Changing an antibody against a fungal carrier domain

The target was the carrier domain of the L-2-aminoadipate reductase large subunit from Candida glabrata.

Target sequence: SEFNQQEREIRDLWLECLPTKPTSISPEDSFFDLGGHSILATKMIFTVKKQLNVELPLGTIFKYPTIKAFAAEVSRLK

Starting antibody Fv, with heavy (HC) and light (LC) chains each numbered sequentially: VH: QVQLQQSGPDVVRPGVSVKISCKGSGYIINKNFIHWVKQSHAKSLEWIGVISPELDFIKYNQKFKGKAAITVDKSSSTAYLELARLTSEDSAIYYCASDSDQPYIAYWGQGTSVTVSS VL: DIVLTQSPATLSVTPGDSVSLSCRASQTVYNFLHWYQQKSHESPRLLIKYASTLESGIPSRFSGSGSGTDFTLSINSVETEDFGMYFCQQGLQLPYTFGAGTKLELK

Co-folded model of the target and the binder:
């Protein structure tokens, strides 16, 4: 797998929130290219808070839109 | 059938507050994102903010912080928009609106006219 | 904030004409661009979602196209009930933003 452990946690969490389950997904895939948008981003951030106990600003996904970048930011705040 | 029923028109003096209600079904009010939108001069649409009772989440457009307060009473399935310290610039039609986890607004209330006259 | 610029401000047409309305975004909104119709004294009504998907109950003479930053709403053979205001809205991020609208009116 191209994913490290933290990236796998984020991937699985994003797949719970996204409307379409892609047949293939990589750390460089963008939340928005995978069908994410404002409302799903809101739900995703709250899910991260509940499941990973990391509180993120709502705008985090716009600064770090890929699984890799987002996971790195989550790691930095743990 | 999704219907959002808003309170009637208000004519108020400058400096006071007004509170607009928006009643819907319990499912709509409690489960959806409820938006408020201002329409000035019958053309400009400005998003005021959104509340999600399910997520205990509220976000305001920065332009309306300190002017607008959005709340929900879950037991009465009613959302509210309160506008403070009214001026003539606040004269507009205000809509409540909802979505079902979509980035667009399928359901709009009938609008509430607020007129601020001195 | 994402700025949406609609053009033209006004379209004056005769029923039966075909028209196109433009919406340009200040940054990519992918396909999260939606169109609304608002007739006199009415609330906005969703016409097109996700740039090109017709909302249920909307006549097929309406269509939408575009992605990224440039979007078009087309009306093939305008009917008298189509006169009114048309707004685009981006749903990519909060705050949602709307274009200033295009007025479609009888020539």

Nothing was measured in a lab: every structure and every outcome here is a computed prediction.

Round 1. The first changes were HC F57Y and LC F32P/Y96N. HC F57 lay against target T42, F46 and L58, LC F32 covered target G35, G36 and H37, and LC Y96 grazed target S38 and I39. Predicted binding was much weaker than for the starting design, which remained the running best. The variant could not be placed reliably on the target. Proline may have distorted the first LC loop, or the added polarity may have suited the site poorly, but the effects could not be separated.

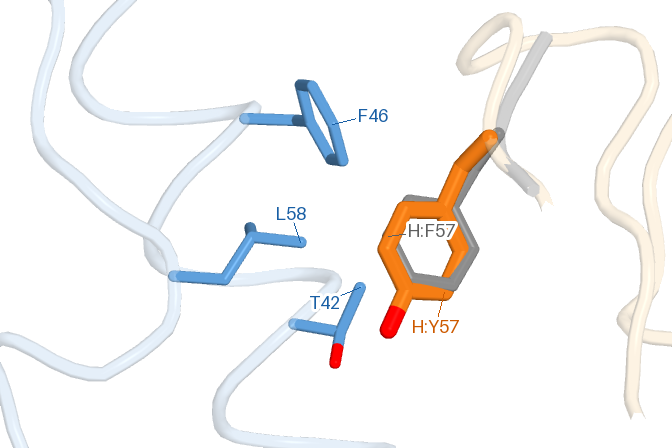
HC F57Y beside target T42, F46 and L58, with the old side chain in gray, the new one in orange and target residues in blue. Here and below, any dashes link polar atoms that lie close in one sampled model; a bond that most other predictions lack is treated as absent in the text.

Round 2. LC F32H/L92K replaced the ring over target G35 to H37, along with a leucine in the third LC loop that touched target F32 and made a backbone hydrogen bond with target S38. The modelled interface deteriorated, and the pair was dropped. With no dependable pose, the cause was uncertain, though a charged lysine would be a poor substitute for leucine beside an aromatic ring.

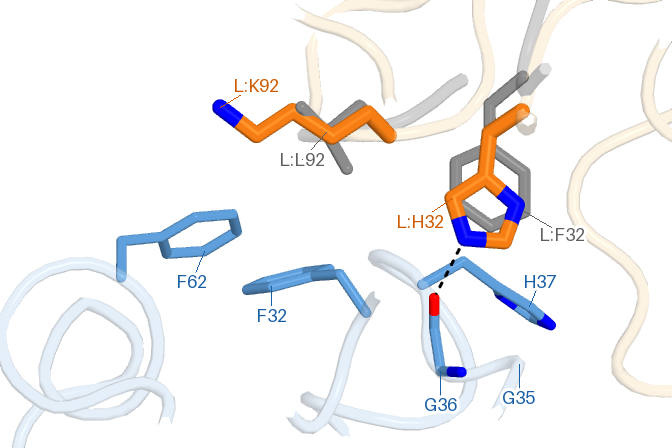
LC L92K and LC F32H with target F32, G35, G36, H37 and F62.

Round 3. LC Q93E was tried alone, at a position in the third LC loop where glutamine rested against target F62. It was predicted to be damaging, so the glutamine stayed. The model no longer settled on a binding position. Glutamate has nearly the same shape as glutamine, which suggests that the trouble was a negative charge next to a hydrophobic side chain.

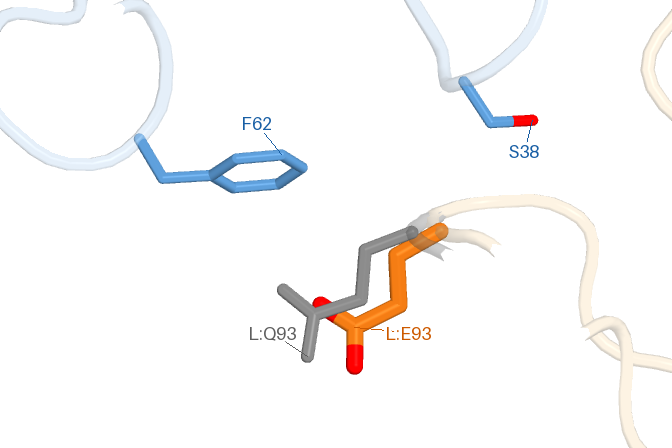
LC Q93E with target S38 and F62.

Round 4. HC F57Y/D101G added a hydroxyl to the ring contacting target T42, F46 and L58, and removed the aspartate in the third HC loop that formed a salt bridge with target K43. The pair was predicted to be tolerated, with about the same result as the running best, and was not adopted. The antibody shifted on the target, and neither new residue held a consistent contact. The salt bridge thus seemed dispensable, although the altered pose blurred the comparison.

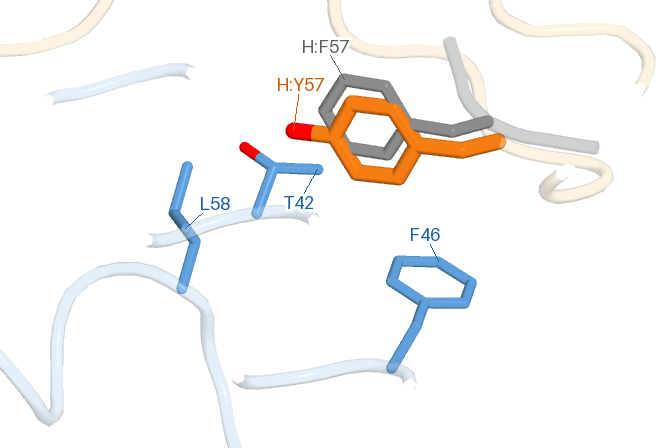
HC F57Y with target T42, F46 and L58.

Round 5. In the first HC loop, F33 sat against I39 and T42 on a target helix. With HC F33N as the only change, predicted binding was weaker, and the starting design was retained. No trustworthy pose emerged. A small polar amide probably could not replace the broad nonpolar face that phenylalanine presented to the helix.

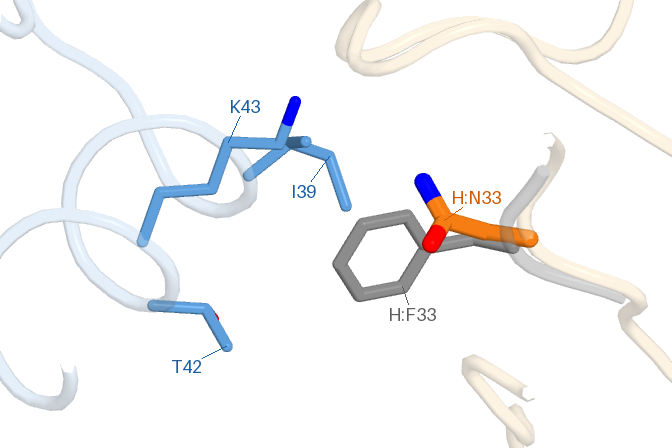
HC F33N laid onto the earlier design's pose, with target I39, T42 and K43.

Round 6. LC F32Y/Q93D returned to the ring over target G35 to H37 and the glutamine beside target F62. The modelled interface deteriorated, and neither change was kept. The complex was too uncertain for its contacts to be read. An acid at LC 93 had been enough to cause a decline in round 3, making aspartate the likelier culprit, but tyrosine was not tested alone.

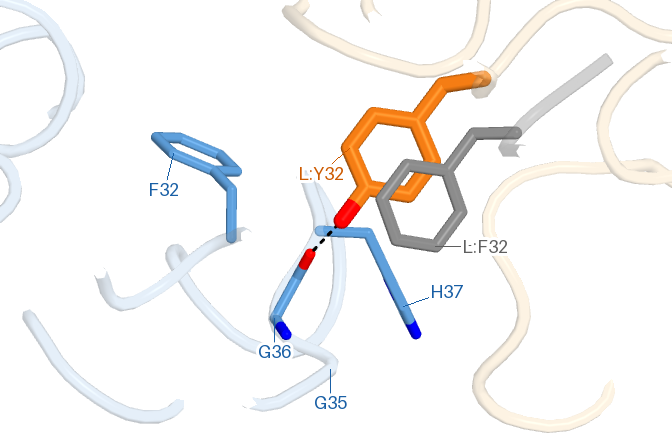
LC F32Y with target F32, G35, G36 and H37.

Round 7. HC D101R and LC L94Q reversed the charge paired with target K43 and replaced a leucine touching target S38. Together they were predicted to be severely damaging, leaving the running best as it was. The model found no convincing placement. Arginine may have repelled the target lysine, and glutamine may have removed useful nonpolar surface from the third LC loop.

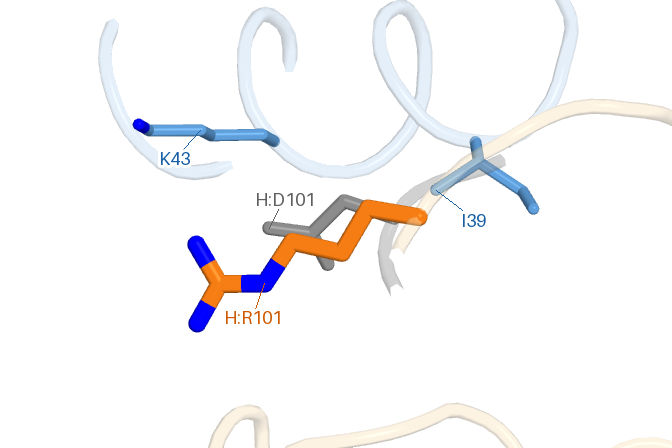
HC D101R with target I39 and K43.

Round 8. Next came HC D101W with LC L92M/L94F. The outgoing residues were the salt bridge partner of target K43, the leucine on target F32 and the leucine on target S38. Predicted binding was much stronger, and this variant became the running best. HC W101 lay against target I39 and K43. LC M92 kept its contact with target F32 and its backbone bond with target S38 while also reaching target F62, and LC F94 spanned target S38, I39 and L58. Elsewhere, HC L55 met target T42 and LC Y96 gained a hydrogen bond to target S38. Wider hydrophobic coverage probably outweighed the lost salt bridge, since even lysine has a nonpolar stem on which a ring can rest. No single change could be given the credit.

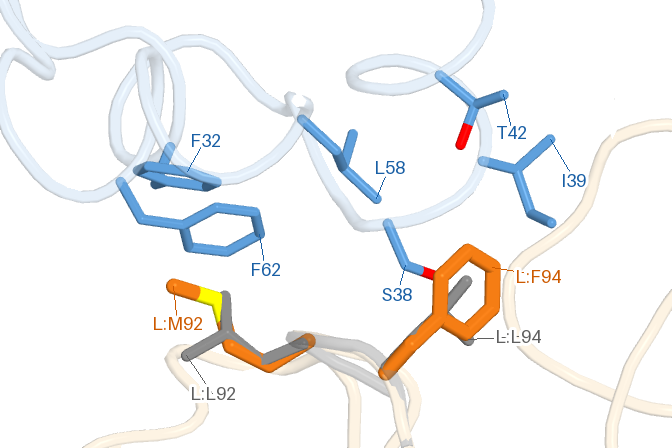
LC L92M and LC L94F with target F32, S38, I39, T42, L58 and F62.

Round 9. LC F32N/Y96F shrank the side chain over target G35 to H37 and removed the hydroxyl that now bonded to target S38. The modelled interface improved, so both changes were carried forward. LC N32 touched only target H37, and LC F96 settled against target I39. LC Y30 picked up target D33, while HC L55 lost target T42. Nonpolar contact with the isoleucine may have been worth more than the hydrogen bond, though the smaller residue at LC 32 could also have helped.

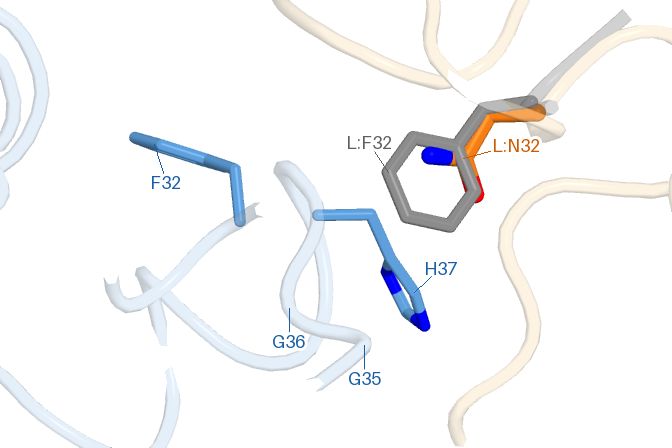
LC F32N with target F32, G35, G36 and H37.

Round 10. HC Q102N shortened a side chain in the third HC loop that only brushed target H37 and I39. The change was predicted to be advantageous and joined the running best. Asparagine made equally faint contact, and neighbouring HC W101 lost its contact with target I39. The contacts did not explain the gain, which may have come from the loop's own conformation.

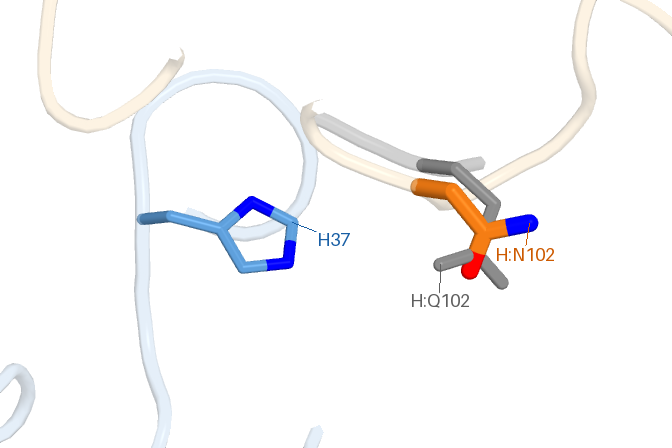
HC Q102N with target H37.

Round 11. HC H35L/P103Q was combined with LC M92Q. HC H35 had skimmed target I39, HC P103 had leaned on target H37, and LC M92 had touched target F32 while bonding through its backbone to target S38. The modelled interface deteriorated sharply, and the set was discarded. HC L35 made no lasting contact. HC Q103 hydrogen-bonded to target H37, and LC Q92 bonded to target S38 and the backbone of target G36 but left target F32. LC Y30 and F94 also gained hydrogen bonds, while LC G91 lost its bond to target S38. Polar groups bond well with water too, so the new bonds may have offered little in return for the lost nonpolar contact and the proline's rigidity.

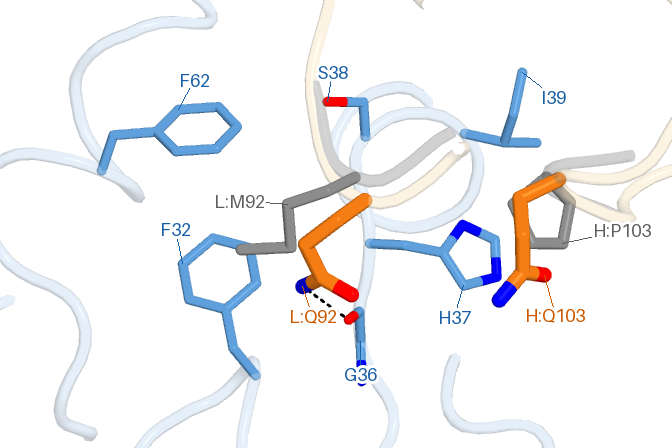
LC M92Q and HC P103Q with target F32, G36, H37, S38, I39 and F62.

Round 12. HC F33T revisited the ring on target I39 and T42. Predicted binding became much weaker, so phenylalanine stayed. Threonine still reached target I39 but not T42, and added contacts from HC F57 to target F46 and from HC W101 to target I39 did not compensate. Together with round 5, this suggested that the position needed a large nonpolar side chain.

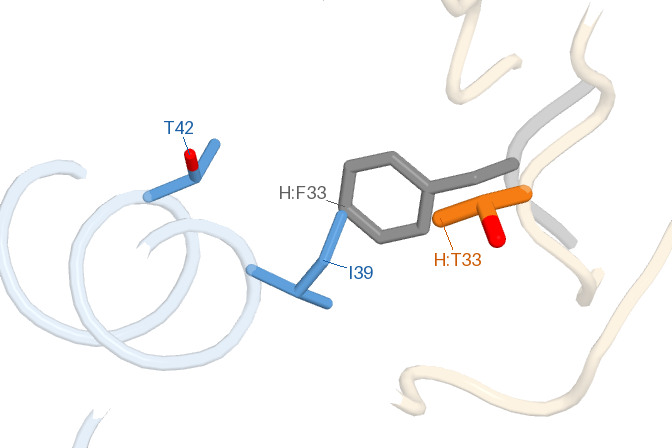
HC F33T with target I39 and T42.

Round 13. HC H35F/W101D and LC G91H altered the histidine at the edge of target I39, the tryptophan on target K43 and a glycine whose backbone bonded to target S38. The combination was predicted to be highly damaging and was set aside. HC F35 contacted target I39, LC H91 touched target H37 and maintained backbone bonding to target S38, and HC F33 and L55 met target K43. The restored HC D101 found no stable partner. Losing the tryptophan was a plausible cause, as was crowding from the enlarged side chains.

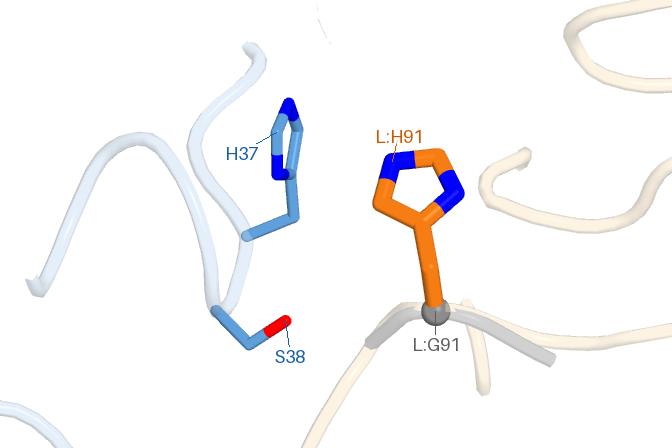
LC G91H with target H37 and S38.

Round 14. HC F33S with LC Y30N/Y50E exchanged aromatic rings for polar groups. HC F33 had covered target I39 and T42, LC Y30 had lain along target F32 and D33, and LC Y50 had only just reached target H37. Predicted binding was far weaker than for the running best, which stood. HC S33 and LC E50 had no persistent contact, and LC N30 traded the ring's contacts for a hydrogen bond to the backbone of target F32. HC L55 gained target K43, and HC W101 gained target I39. Given rounds 5 and 12, the loss of HC F33 might alone account for the result, so the LC changes were hard to judge.

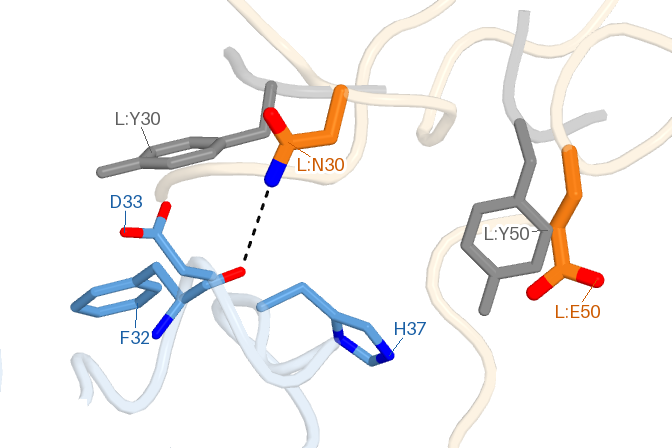
LC Y30N and LC Y50E with target F32, D33 and H37.

Round 15. HC N102P put proline where asparagine lightly touched target H37 and I39. The modelled interface deteriorated greatly, and asparagine was kept. Both HC P102 and W101 now contacted target P19, outside the usual site, while HC F33 and L55 met target K43. Proline restricts the backbone and lacks an amide hydrogen, so it may have redirected the loop.

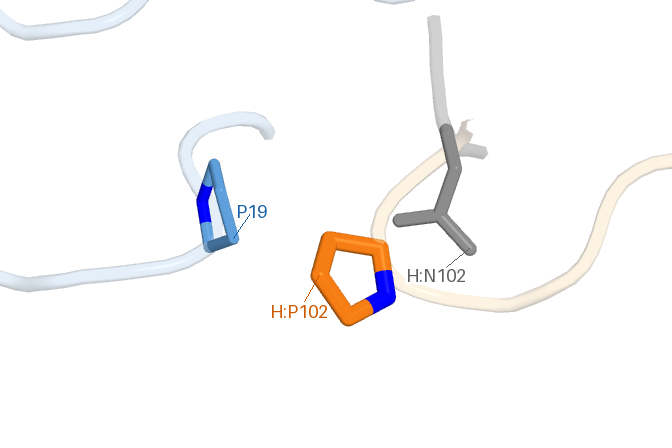
HC N102P near target P19, with the earlier binder laid onto the new pose.

Round 16. HC L55I/S100I/P103I placed isoleucine at a leucine touching target T42 and F46, a serine on the fringe of target I39 and the proline against target H37. This was predicted to be very damaging, and none of it was retained. HC I55 held target F46 but lost T42, HC I100 made no regular contact, and HC I103 touched target H37 and I39. Hydrophobicity alone was evidently not enough. Isoleucine branches close to the backbone and may have fitted these loops poorly.

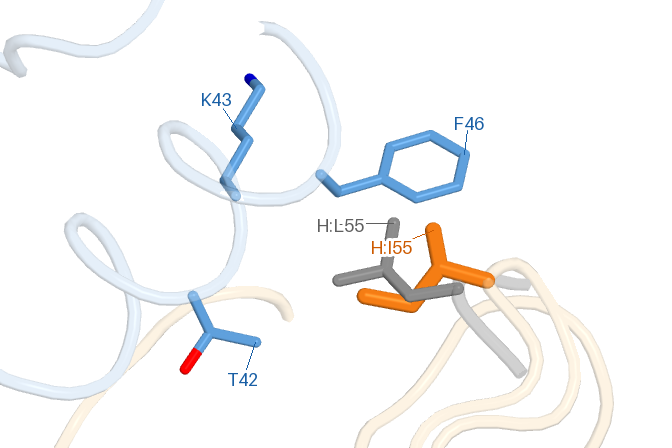
HC L55I with target T42, K43 and F46.

The best design overall came from round 10 and carried HC D101W/Q102N and LC F32N/L92M/L94F/Y96F. Its interface was modelled with confidence, and its predicted binding was much stronger than that of the starting design.

Final sequence: VH: QVQLQQSGPDVVRPGVSVKISCKGSGYIINKNFIHWVKQSHAKSLEWIGVISPELDFIKYNQKFKGKAAITVDKSSSTAYLELARLTSEDSAIYYCASDSWNPYIAYWGQGTSVTVSS VL: DIVLTQSPATLSVTPGDSVSLSCRASQTVYNNLHWYQQKSHESPRLLIKYASTLESGIPSRFSGSGSGTDFTLSINSVETEDFGMYFCQQGMQFPFTFGAGTKLELK

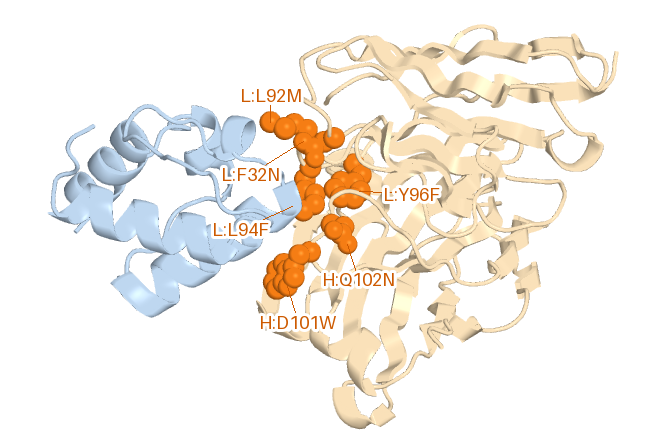
The whole final complex, with the target in pale blue, the binder in pale orange and the side chains that differ from the start as orange spheres.

For this target, the predictions favor well-fitted nonpolar cover over its helical residues F32, I39, T42, F46, L58 and F62, and over K43. On the HC, the clearest preference is for a large ring at position 33, against target I39 and T42. HC L55 and F57 extend that cover to target F46 and L58, W101 rests on target K43, and P103 meets target H37. On the LC, Y30 and M92 cover target F32, the neutral Q93 lies beside target F62, and F94 and F96 flank target I39. The backbones of LC G91 and M92 supply hydrogen bonds to target S38. Several of these residues changed only in groups, so their individual worth is less certain.

The predictions also favor asparagine over glutamine or proline at HC 102, despite its slight contact. They argue against small polar residues at HC 33 and an acid at LC 93. More tentatively, they discourage a charge at HC 101, polar residues at LC 92 and 94, and trading nonpolar contact for extra hydrogen bonds.